# Side-chain changes in a minibinder against an AP2 domain-containing protein

The binder covers a surface of strands, with adjoining loops and helix, on an AP2 domain-containing protein from Gammaproteobacteria. All structures and binding effects described here are computed predictions, not measurements.

Target sequence: MSIELIDTARFHGFRVRRQIAGKTYQEYFSLRKDGKRLGRSEKAKLKASVEKRDAVLAKMQKKAKAEADKSAIFGGGGKVRGILFRIKTEKSGTRTPVFQIGIMSEKSQKIVNTTVSINMHGLKVAWEKAVDFYVFHKRISKKSVTYRKLLRCRPTRNQIELMKRRSIG

Starting binder, 67 residues in three helices: SSYEELFSSGADGFDLEDMSEEMLFAYQMKMNAPEFESMSPEEQKKMRAKIRKSVRKFKARVEKRRQ

This is the structural model for those sequences.
């Protein structure tokens, strides 16, 4: 319903309207000029202008959605939104580095939560398990460019050691 | 910014199961911020309500499991 014909006592014409990045973009195109209805040729030109404007807004909307989708997964600095590194303190007092994944599941429409031990699996496998849990619940194909990017966001060993030092402070 | 604090602080990152409802709601709002900000005001109202309901149910599931 991005293009709507309006025919009221006050206005006869088209409204082009789309929501783009949380903002309403709209424009009105009158089928009247100087109080008179447009002739066939003028009406055809108006409809072409309406369609052209709607196509511009559709392209903007698609671009804004693509950028929002990227930002919804990847935070600044190569981070993945919803995958945390933290130090788990076990009952023995042992401090165990884990990845914790806490996200809204697109499958179950509820918050899901899990942890993956880096000590148990090693850094590479722990990250792969965290990403696999993430993509399962976010309905991201393992054949996608996004999946490959998620795997590449694995912290390096040096980054893990730095984060461990920060968590002790 | 609070996303970066949670992740980079790795220091004292909270177990999600130990977060208060308030903290968990704020966390989930932050994790969904880019999508949320692309929504109309009416869609935002519905999403906020969905997140609050999901947080309450999550805390209830955690409490039941720990009994």
């Amino acid at each position: 319903m991005s293009i709507e014909l309006i025919d009221t006592a006050r206005f006869h014409g088209f409204r082009v309207r789309r929501q783009i990045a949380g903002k309403t973009y709209q424009e009105y195109f009158s089928l009247r000029k100087d109080g008179k209805r447009l002739g066939r040729s003028e009406k055809a030109k108006l409809k072409a202008s309406v369609e052209k404007r709607d196509a511009v807004l559709a392209k903007m909307q698609k671009k804004a959605k693509a950028e929002a989708d990227k930002s919804a997964i990847f935070g600044g600095g190569g981070k993945v939104r919803g995958i945390l590194f933290r130090i788990k303190t076990e009952k023995s007092g042992t401090r165990t580095p884990v990845f914790q994944i806490g996200i809204m599941s697109e499958k179950s429409q509820k918050i899901v939560n899990t942890t993956v031990s880096i000590n148990m699996h090693g850094l590479k496998v722990a990250w792969e398990k965290a990403v696999d849990f993430y993509v399962f619940h976010k309905r991201i194909s393992k054949k996608s460019v996004t999946y490959r990017k998620l795997l590449r966001c694995r912290p390096t060993r040096n980054q893990i050691e730095l984060m461990k030092r920060r968590s002790i402070g | 910014s609070s996303y970066e604090e949670l992740f980079s602080s790795g220091a004292d990152g909270f177990d999600l199961e130990d977060m208060s409802e308030e903290m968990l709601f704020a966390y989930q709002m932050k994790m969904n911020a880019p999508e949320f900000e692309s929504m109309s005001p009416e869609e935002q109202k519905k999403m906020r309500a969905k997140i609050r309901k999901s947080v309450r149910k999550f805390k209830a599931r955690v409490e039941k499991r720990r009994q």

Each variant is made from, and compared with, the best design so far, called the baseline. Residues numbered above 67 belong to the target; the rest belong to the binder unless marked otherwise.

1. The change p.Met31Leu replaces a helix 2 methionine that rests against Arg81 and Gly82. The modelled interface is plausibly more stable, and this variant becomes the baseline. Leucine keeps both contacts, although Asp15 loses its salt bridge to Arg86. The shorter, less flexible side chain may fill the same space at a lower entropic cost.

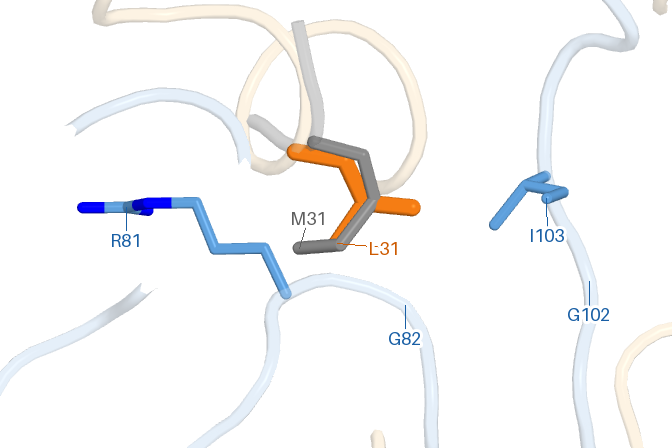
The change p.Met31Leu near target Arg81, Gly82, Gly102 and Ile103, with the old side chain gray, the new one orange and target residues blue. Throughout, dashed lines are the polar contacts of just the one model drawn; the text goes by what most predictions agree on, which may be fewer bonds.

2. In p.Ser9Asp/p.Phe58Tyr, the loop serine has no lasting target contact, while the helix 3 phenylalanine lies against Ile111 and Asn113. Predicted binding appears enhanced, and both changes are retained. Tyr58 preserves the ring contacts and adds a hydrogen bond to Asn113, a plausible source of the gain. Asp9 makes no lasting contact, but Asp12 and Gly13 now hydrogen-bond to the Phe85 backbone, and the Asp15 salt bridge returns.

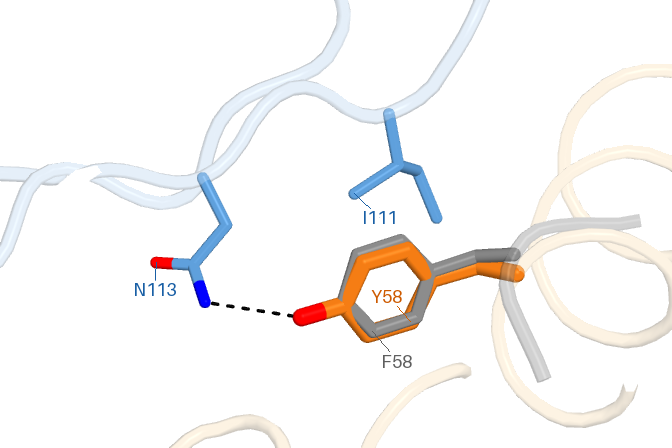
The change p.Phe58Tyr beside target Ile111 and Asn113.

3. The changes p.Asn32Gly/p.Pro34Met alter helix 2, where Asn32 grazes Lys138 and Pro34 sits against Ala68, Ser71 and Ala72. The binder is expected to bind much less tightly. No reliable placement emerges. Adding a flexible glycine while removing a rigid proline may disturb the helix's shape.

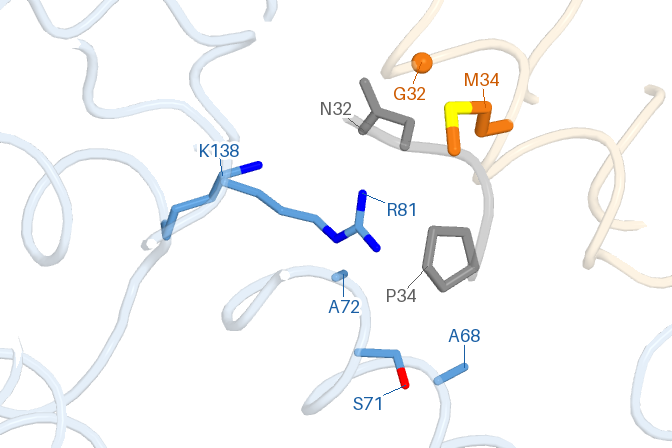
The changes p.Asn32Gly/p.Pro34Met, overlaid on the baseline pose, near target Ala68, Ser71, Ala72, Arg81 and Lys138.

4. In p.Gln28Met/p.Lys57Glu, Gln28 of helix 2 touches Ile111 and hydrogen-bonds to the backbone of Gly102 and Met104; Lys57 of helix 3 has no persistent partner. According to the prediction, the binder is better at holding the target, so both changes enter the baseline. Met28 nestles among Ile103, Met104 and Ile111, while Glu57 remains unengaged. Tyr27 gains a hydrogen bond to the Gly102 backbone, and Asp12 loses several contacts. A nonpolar side chain probably suits this patch, though neither change is tested alone.

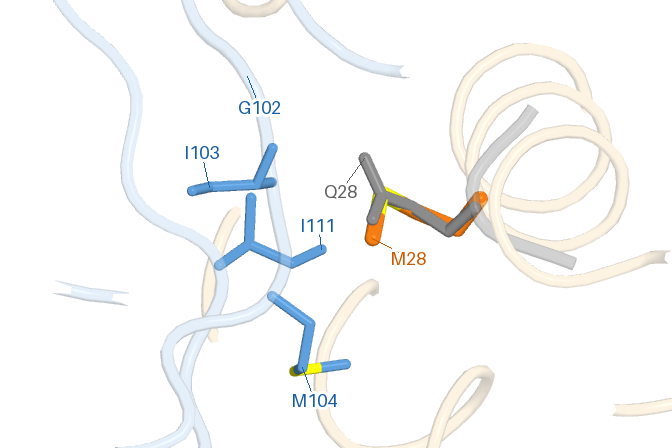
The change p.Gln28Met among target Gly102, Ile103, Met104 and Ile111.

5. The change p.Lys50His replaces a helix 3 lysine that hydrogen-bonds to Gln109. The computed interface is plausibly about as stable as before, and the baseline keeps lysine. Histidine leans against Gln109 instead, suggesting that this hydrogen bond is replaceable.

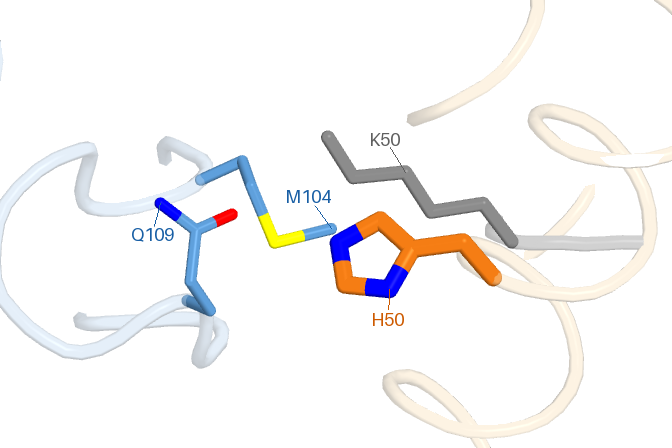
The change p.Lys50His near target Met104 and Gln109.

6. The change p.Tyr27Gln replaces the helix 2 tyrosine bonded to the Gly102 backbone. Predicted binding appears greatly diminished. The model cannot place the binder with certainty. Glutamine can form hydrogen bonds but probably lacks the reach and broad ring needed here.

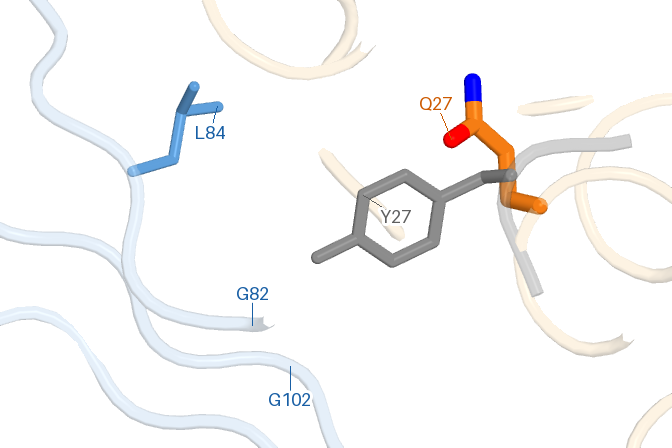
The change p.Tyr27Gln near target Gly82, Leu84 and Gly102.

7. In p.Ala11Ser/p.Leu24Lys/p.Tyr58Lys, the loop alanine skims Phe85 and Arg86, Leu24 of helix 2 contacts Ile111, and Tyr58 contacts Ile111 and Asn113. Far weaker binding is expected. No dependable pose is found. Two charged lysines beside nonpolar Ile111 are a likely cause, although the three effects cannot be separated.

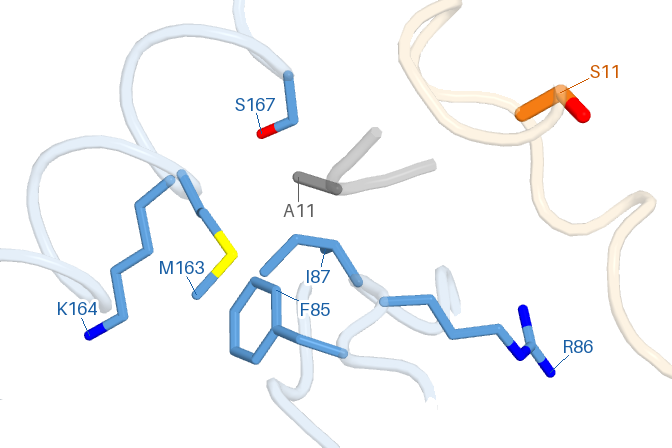
The change p.Ala11Ser, overlaid on the baseline pose, near target Phe85, Arg86, Ile87 and Met163.

8. The changes p.Phe14Trp/p.Tyr58Asn replace a loop residue whose backbone hydrogen-bonds to Gln100 and the tyrosine covering Ile111 and Asn113. The prediction makes this binder worse at holding the target. Trp14 only brushes Arg86 and Gln100, Asn58 retains Ile111 alone, and Arg61 no longer rests on Lys110. Tryptophan may be too bulky for the loop, and asparagine too short to stand in for tyrosine.

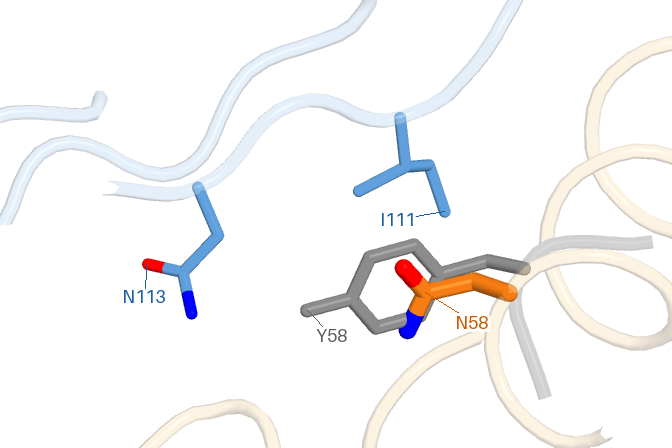
The change p.Tyr58Asn beside target Ile111 and Asn113.

9. In p.Leu16Ile/p.Pro34Glu/p.Glu35Asp, the loop leucine touches Gln100, Gly102 and Asn113, and Pro34 touches Ser71, Ala72 and Arg81. Glu35 of helix 2 forms a salt bridge with target Lys65 but lies near the like-charged Asp69. The modelled interface is plausibly less stable. Ile16 trades Asn113 for Leu84, Glu34 hydrogen-bonds to Ser71, and Asp35 disengages. Despite new loop bonds, losing the Tyr27–Gly102, Met28–Met104 and Phe14–Gln100 interactions may tip the balance.

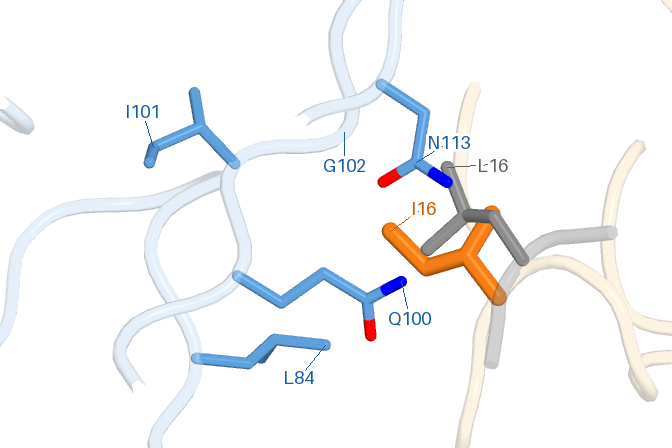
The change p.Leu16Ile near target Leu84, Gln100, Gly102 and Asn113.

10. The changes p.Tyr27His/p.Pro34His/p.Arg61Asp replace the tyrosine bonded to Gly102, the proline against Ser71, Ala72 and Arg81, and a helix 3 arginine. That arginine lies along Lys110, despite their like charges, and hydrogen-bonds to the Ile111 backbone. Computed binding appears sharply diminished. His27 and Asp61 find no lasting partners, and His34 keeps only Ser71. Both shortened side chains probably fall short of the target backbone, and the opposite charge of Asp61 yields no salt bridge to Lys110.

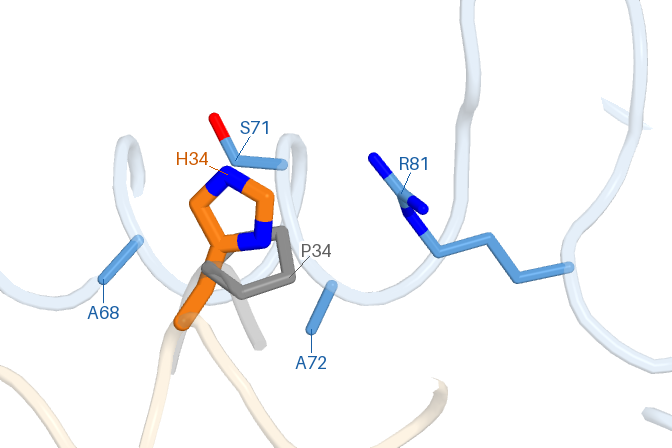
The change p.Pro34His near target Ala68, Ser71, Ala72 and Arg81.

11. In p.Phe14Tyr/p.Ser38Arg/p.Lys46Ala, the Phe14 backbone bonds to Gln100, Ser38 of helix 2 lightly touches target Ala21, Gly22 and Ala68, and Lys46 of helix 3 has no regular contact. The binder is expected to bind more tightly, and all three changes join the baseline. Tyr14 keeps the backbone bond, Arg38 lies against Ala68, and Ala46 stays free. Asp9 now contacts Met163 and Phe85, hydrogen-bonding to the latter's backbone. Better seating of the loop may explain the gain, but no single change can be credited.

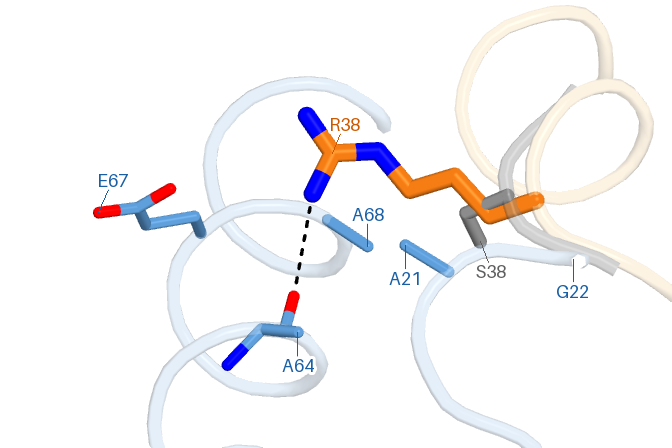
The change p.Ser38Arg near target Ala21, Gly22, Ala64, Glu67 and Ala68.

12. The changes p.Phe7Tyr/p.Leu16Phe/p.Glu35Gly affect Phe7 of helix 1, against Arg81; Leu16, against Gly102 and Asn113; and Glu35, against Ala72 and near Asp69. According to the prediction, the binder holds the target less well. The pose shifts: Tyr7 reaches Phe85, Pro155 and Met163, Phe16 adds Gln100 and Ile111, and Gly35 disengages. Asp9 loses Phe85 and a salt bridge to Lys79, which may outweigh the added contacts.

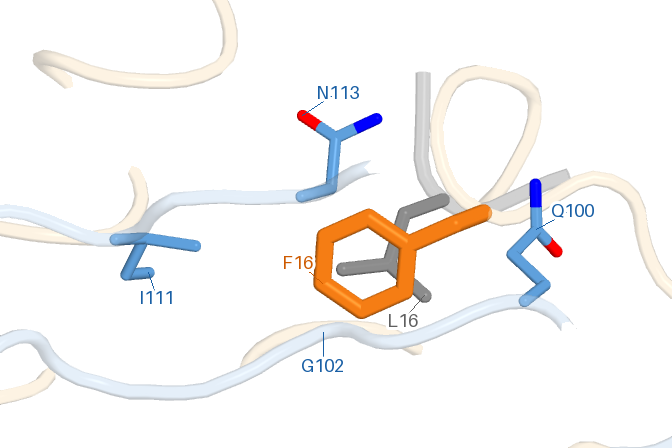
The change p.Leu16Phe among target Gln100, Gly102, Ile111 and Asn113.

13. The change p.Tyr14Asn replaces the loop tyrosine whose backbone bonds to Gln100. The predicted interface is plausibly less stable. Asn14 merely grazes Arg86, the binder shifts, and Asp9 again loses Lys79 and Phe85. Since the bond to Gln100 comes from the backbone, a phenylalanine-sized ring may help indirectly by shaping the loop.

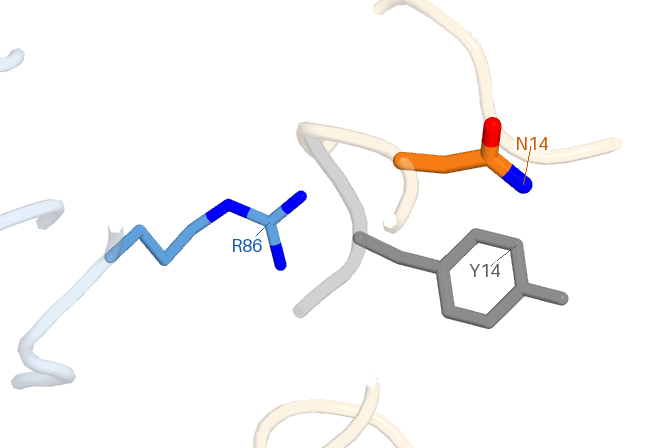
The change p.Tyr14Asn near target Arg86.

14. In p.Glu17Ile/p.Arg38Glu, the loop glutamate has only marginal contact with Asn113, and Arg38 rests on Ala68. Modelled binding appears severely diminished. The binder has no trustworthy placement. The sparse original contacts do not explain this, though Glu38 could be repelled by nearby target Glu67.

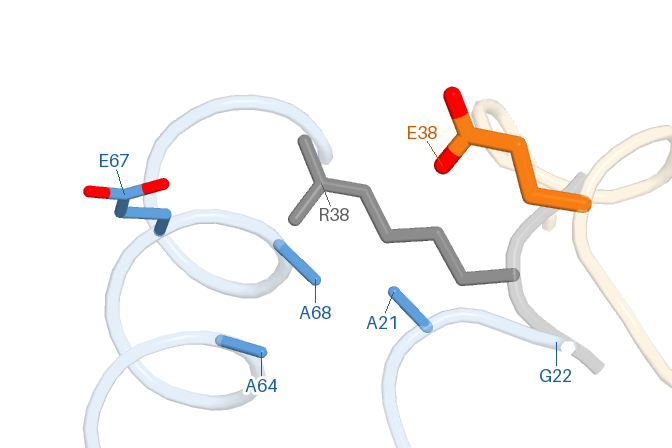
The change p.Arg38Glu, overlaid on the baseline pose, near target Ala21, Gly22, Ala64, Glu67 and Ala68.

15. The change p.Leu16Tyr replaces the leucine against Gly102 and Asn113. The binder is expected to bind far less tightly. Tyr16 hydrogen-bonds to the backbone of Gly82 and Gly102 and touches Leu84, Gln100 and Ile101, but leaves Asn113, while Asp9 loses Phe85 and Arg166. As with isoleucine and phenylalanine, new local contacts accompany losses elsewhere, suggesting that leucine's shape best fits the surrounding interface.

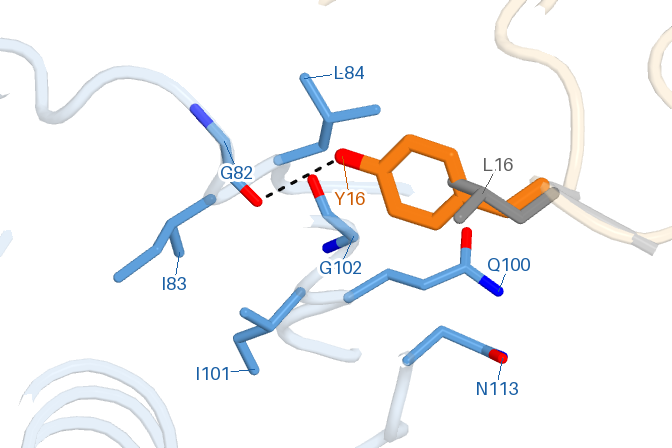
The change p.Leu16Tyr near target Gly82, Leu84, Gln100, Ile101, Gly102 and Asn113.

16. The changes p.Asp9Met/p.Leu16Tyr/p.Pro34Glu replace the leucine against Gly102 and Asn113, the proline against Ser71, Ala72 and Arg81, and an aspartate that pairs with Lys79 and engages Phe85, Met163 and Arg166. The prediction makes the binder much worse at holding the target. No credible pose remains. Tyr16 is already very costly alone, so the other changes' contributions are uncertain.

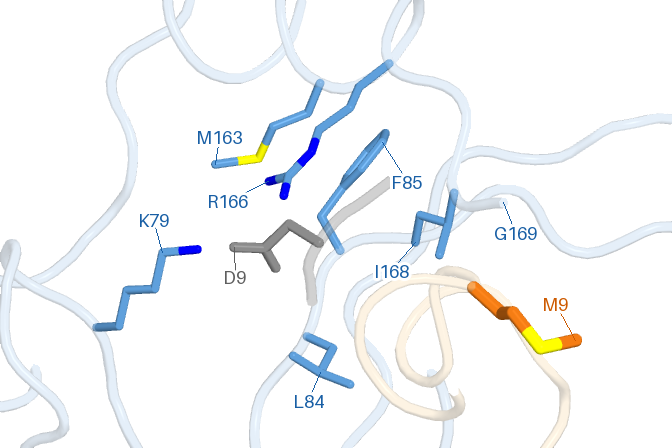
The change p.Asp9Met, overlaid on the baseline pose, near target Lys79, Phe85, Met163 and Arg166.

17. In p.Asp9Trp/p.Lys30Gln, Asp9 engages Lys79, Phe85, Met163 and Arg166, while Lys30 of helix 2 just brushes Arg81. The computed interface is plausibly less stable. Gln30 remains marginal, Trp9 makes no lasting contact, and Gly10 and Ala11 lose their backbone bonds to Phe85 and Ile87. A bulky, neutral ring probably cannot anchor the loop as aspartate does.

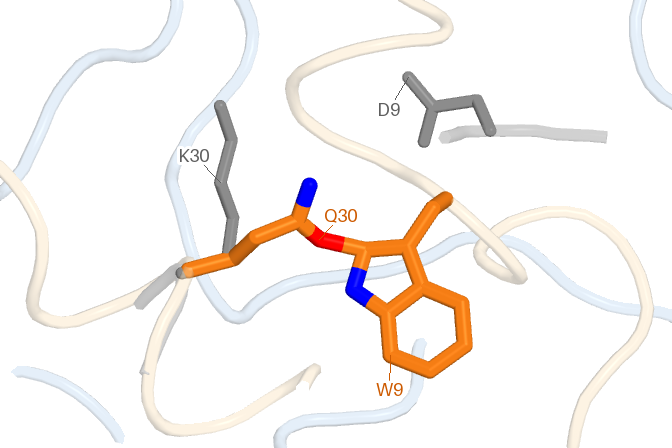
The changes p.Asp9Trp/p.Lys30Gln, with the baseline binder overlaid on the new pose and no target residue close enough to draw.

The best design is variant 11, which carries p.Ser9Asp/p.Phe14Tyr/p.Gln28Met/p.Met31Leu/p.Ser38Arg/p.Lys46Ala/p.Lys57Glu/p.Phe58Tyr. Its interface is modelled with confidence, and it is predicted to bind far better than the starting design.

Final sequence: SSYEELFSDGADGYDLEDMSEEMLFAYMMKLNAPEFERMSPEEQKAMRAKIRKSVREYKARVEKRRQ

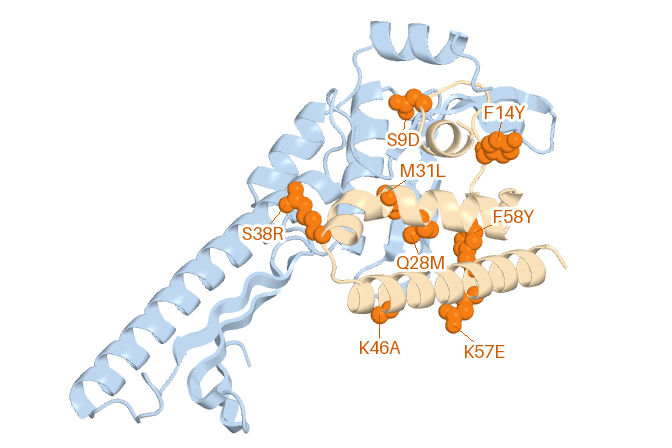
The final complex, with the target pale blue, the binder pale orange and side chains that differ from the start as orange spheres.

For this target, the predictions favor nonpolar cover over Ile103, Met104 and Ile111, supplied by Leu24, Met28, Leu31 and the ring of Tyr58. They also favor side chains long enough to hydrogen-bond along the strands: Tyr27 to Gly102, Tyr58 to Asn113 and Arg61 to Ile111. In the loop, they prefer aspartate at position 9 near Lys79, phenylalanine or tyrosine at 14 and leucine at 16, with Gly10 and Ala11 pairing backbones with Phe85 and Ile87. Pro34 and Arg38 suit the target helix around Ala68 to Ala72, although that evidence comes only from combined changes, and position 50 accepts lysine or histidine.

The predictions argue against shortening Tyr27, placing a small polar residue at 14 or introducing a ring at 16. Less certainly, they disfavor lysines facing Ile111, glutamate at 38 and bulky neutral residues at 9. Extra contacts at one position tend not to help when they unseat the loop.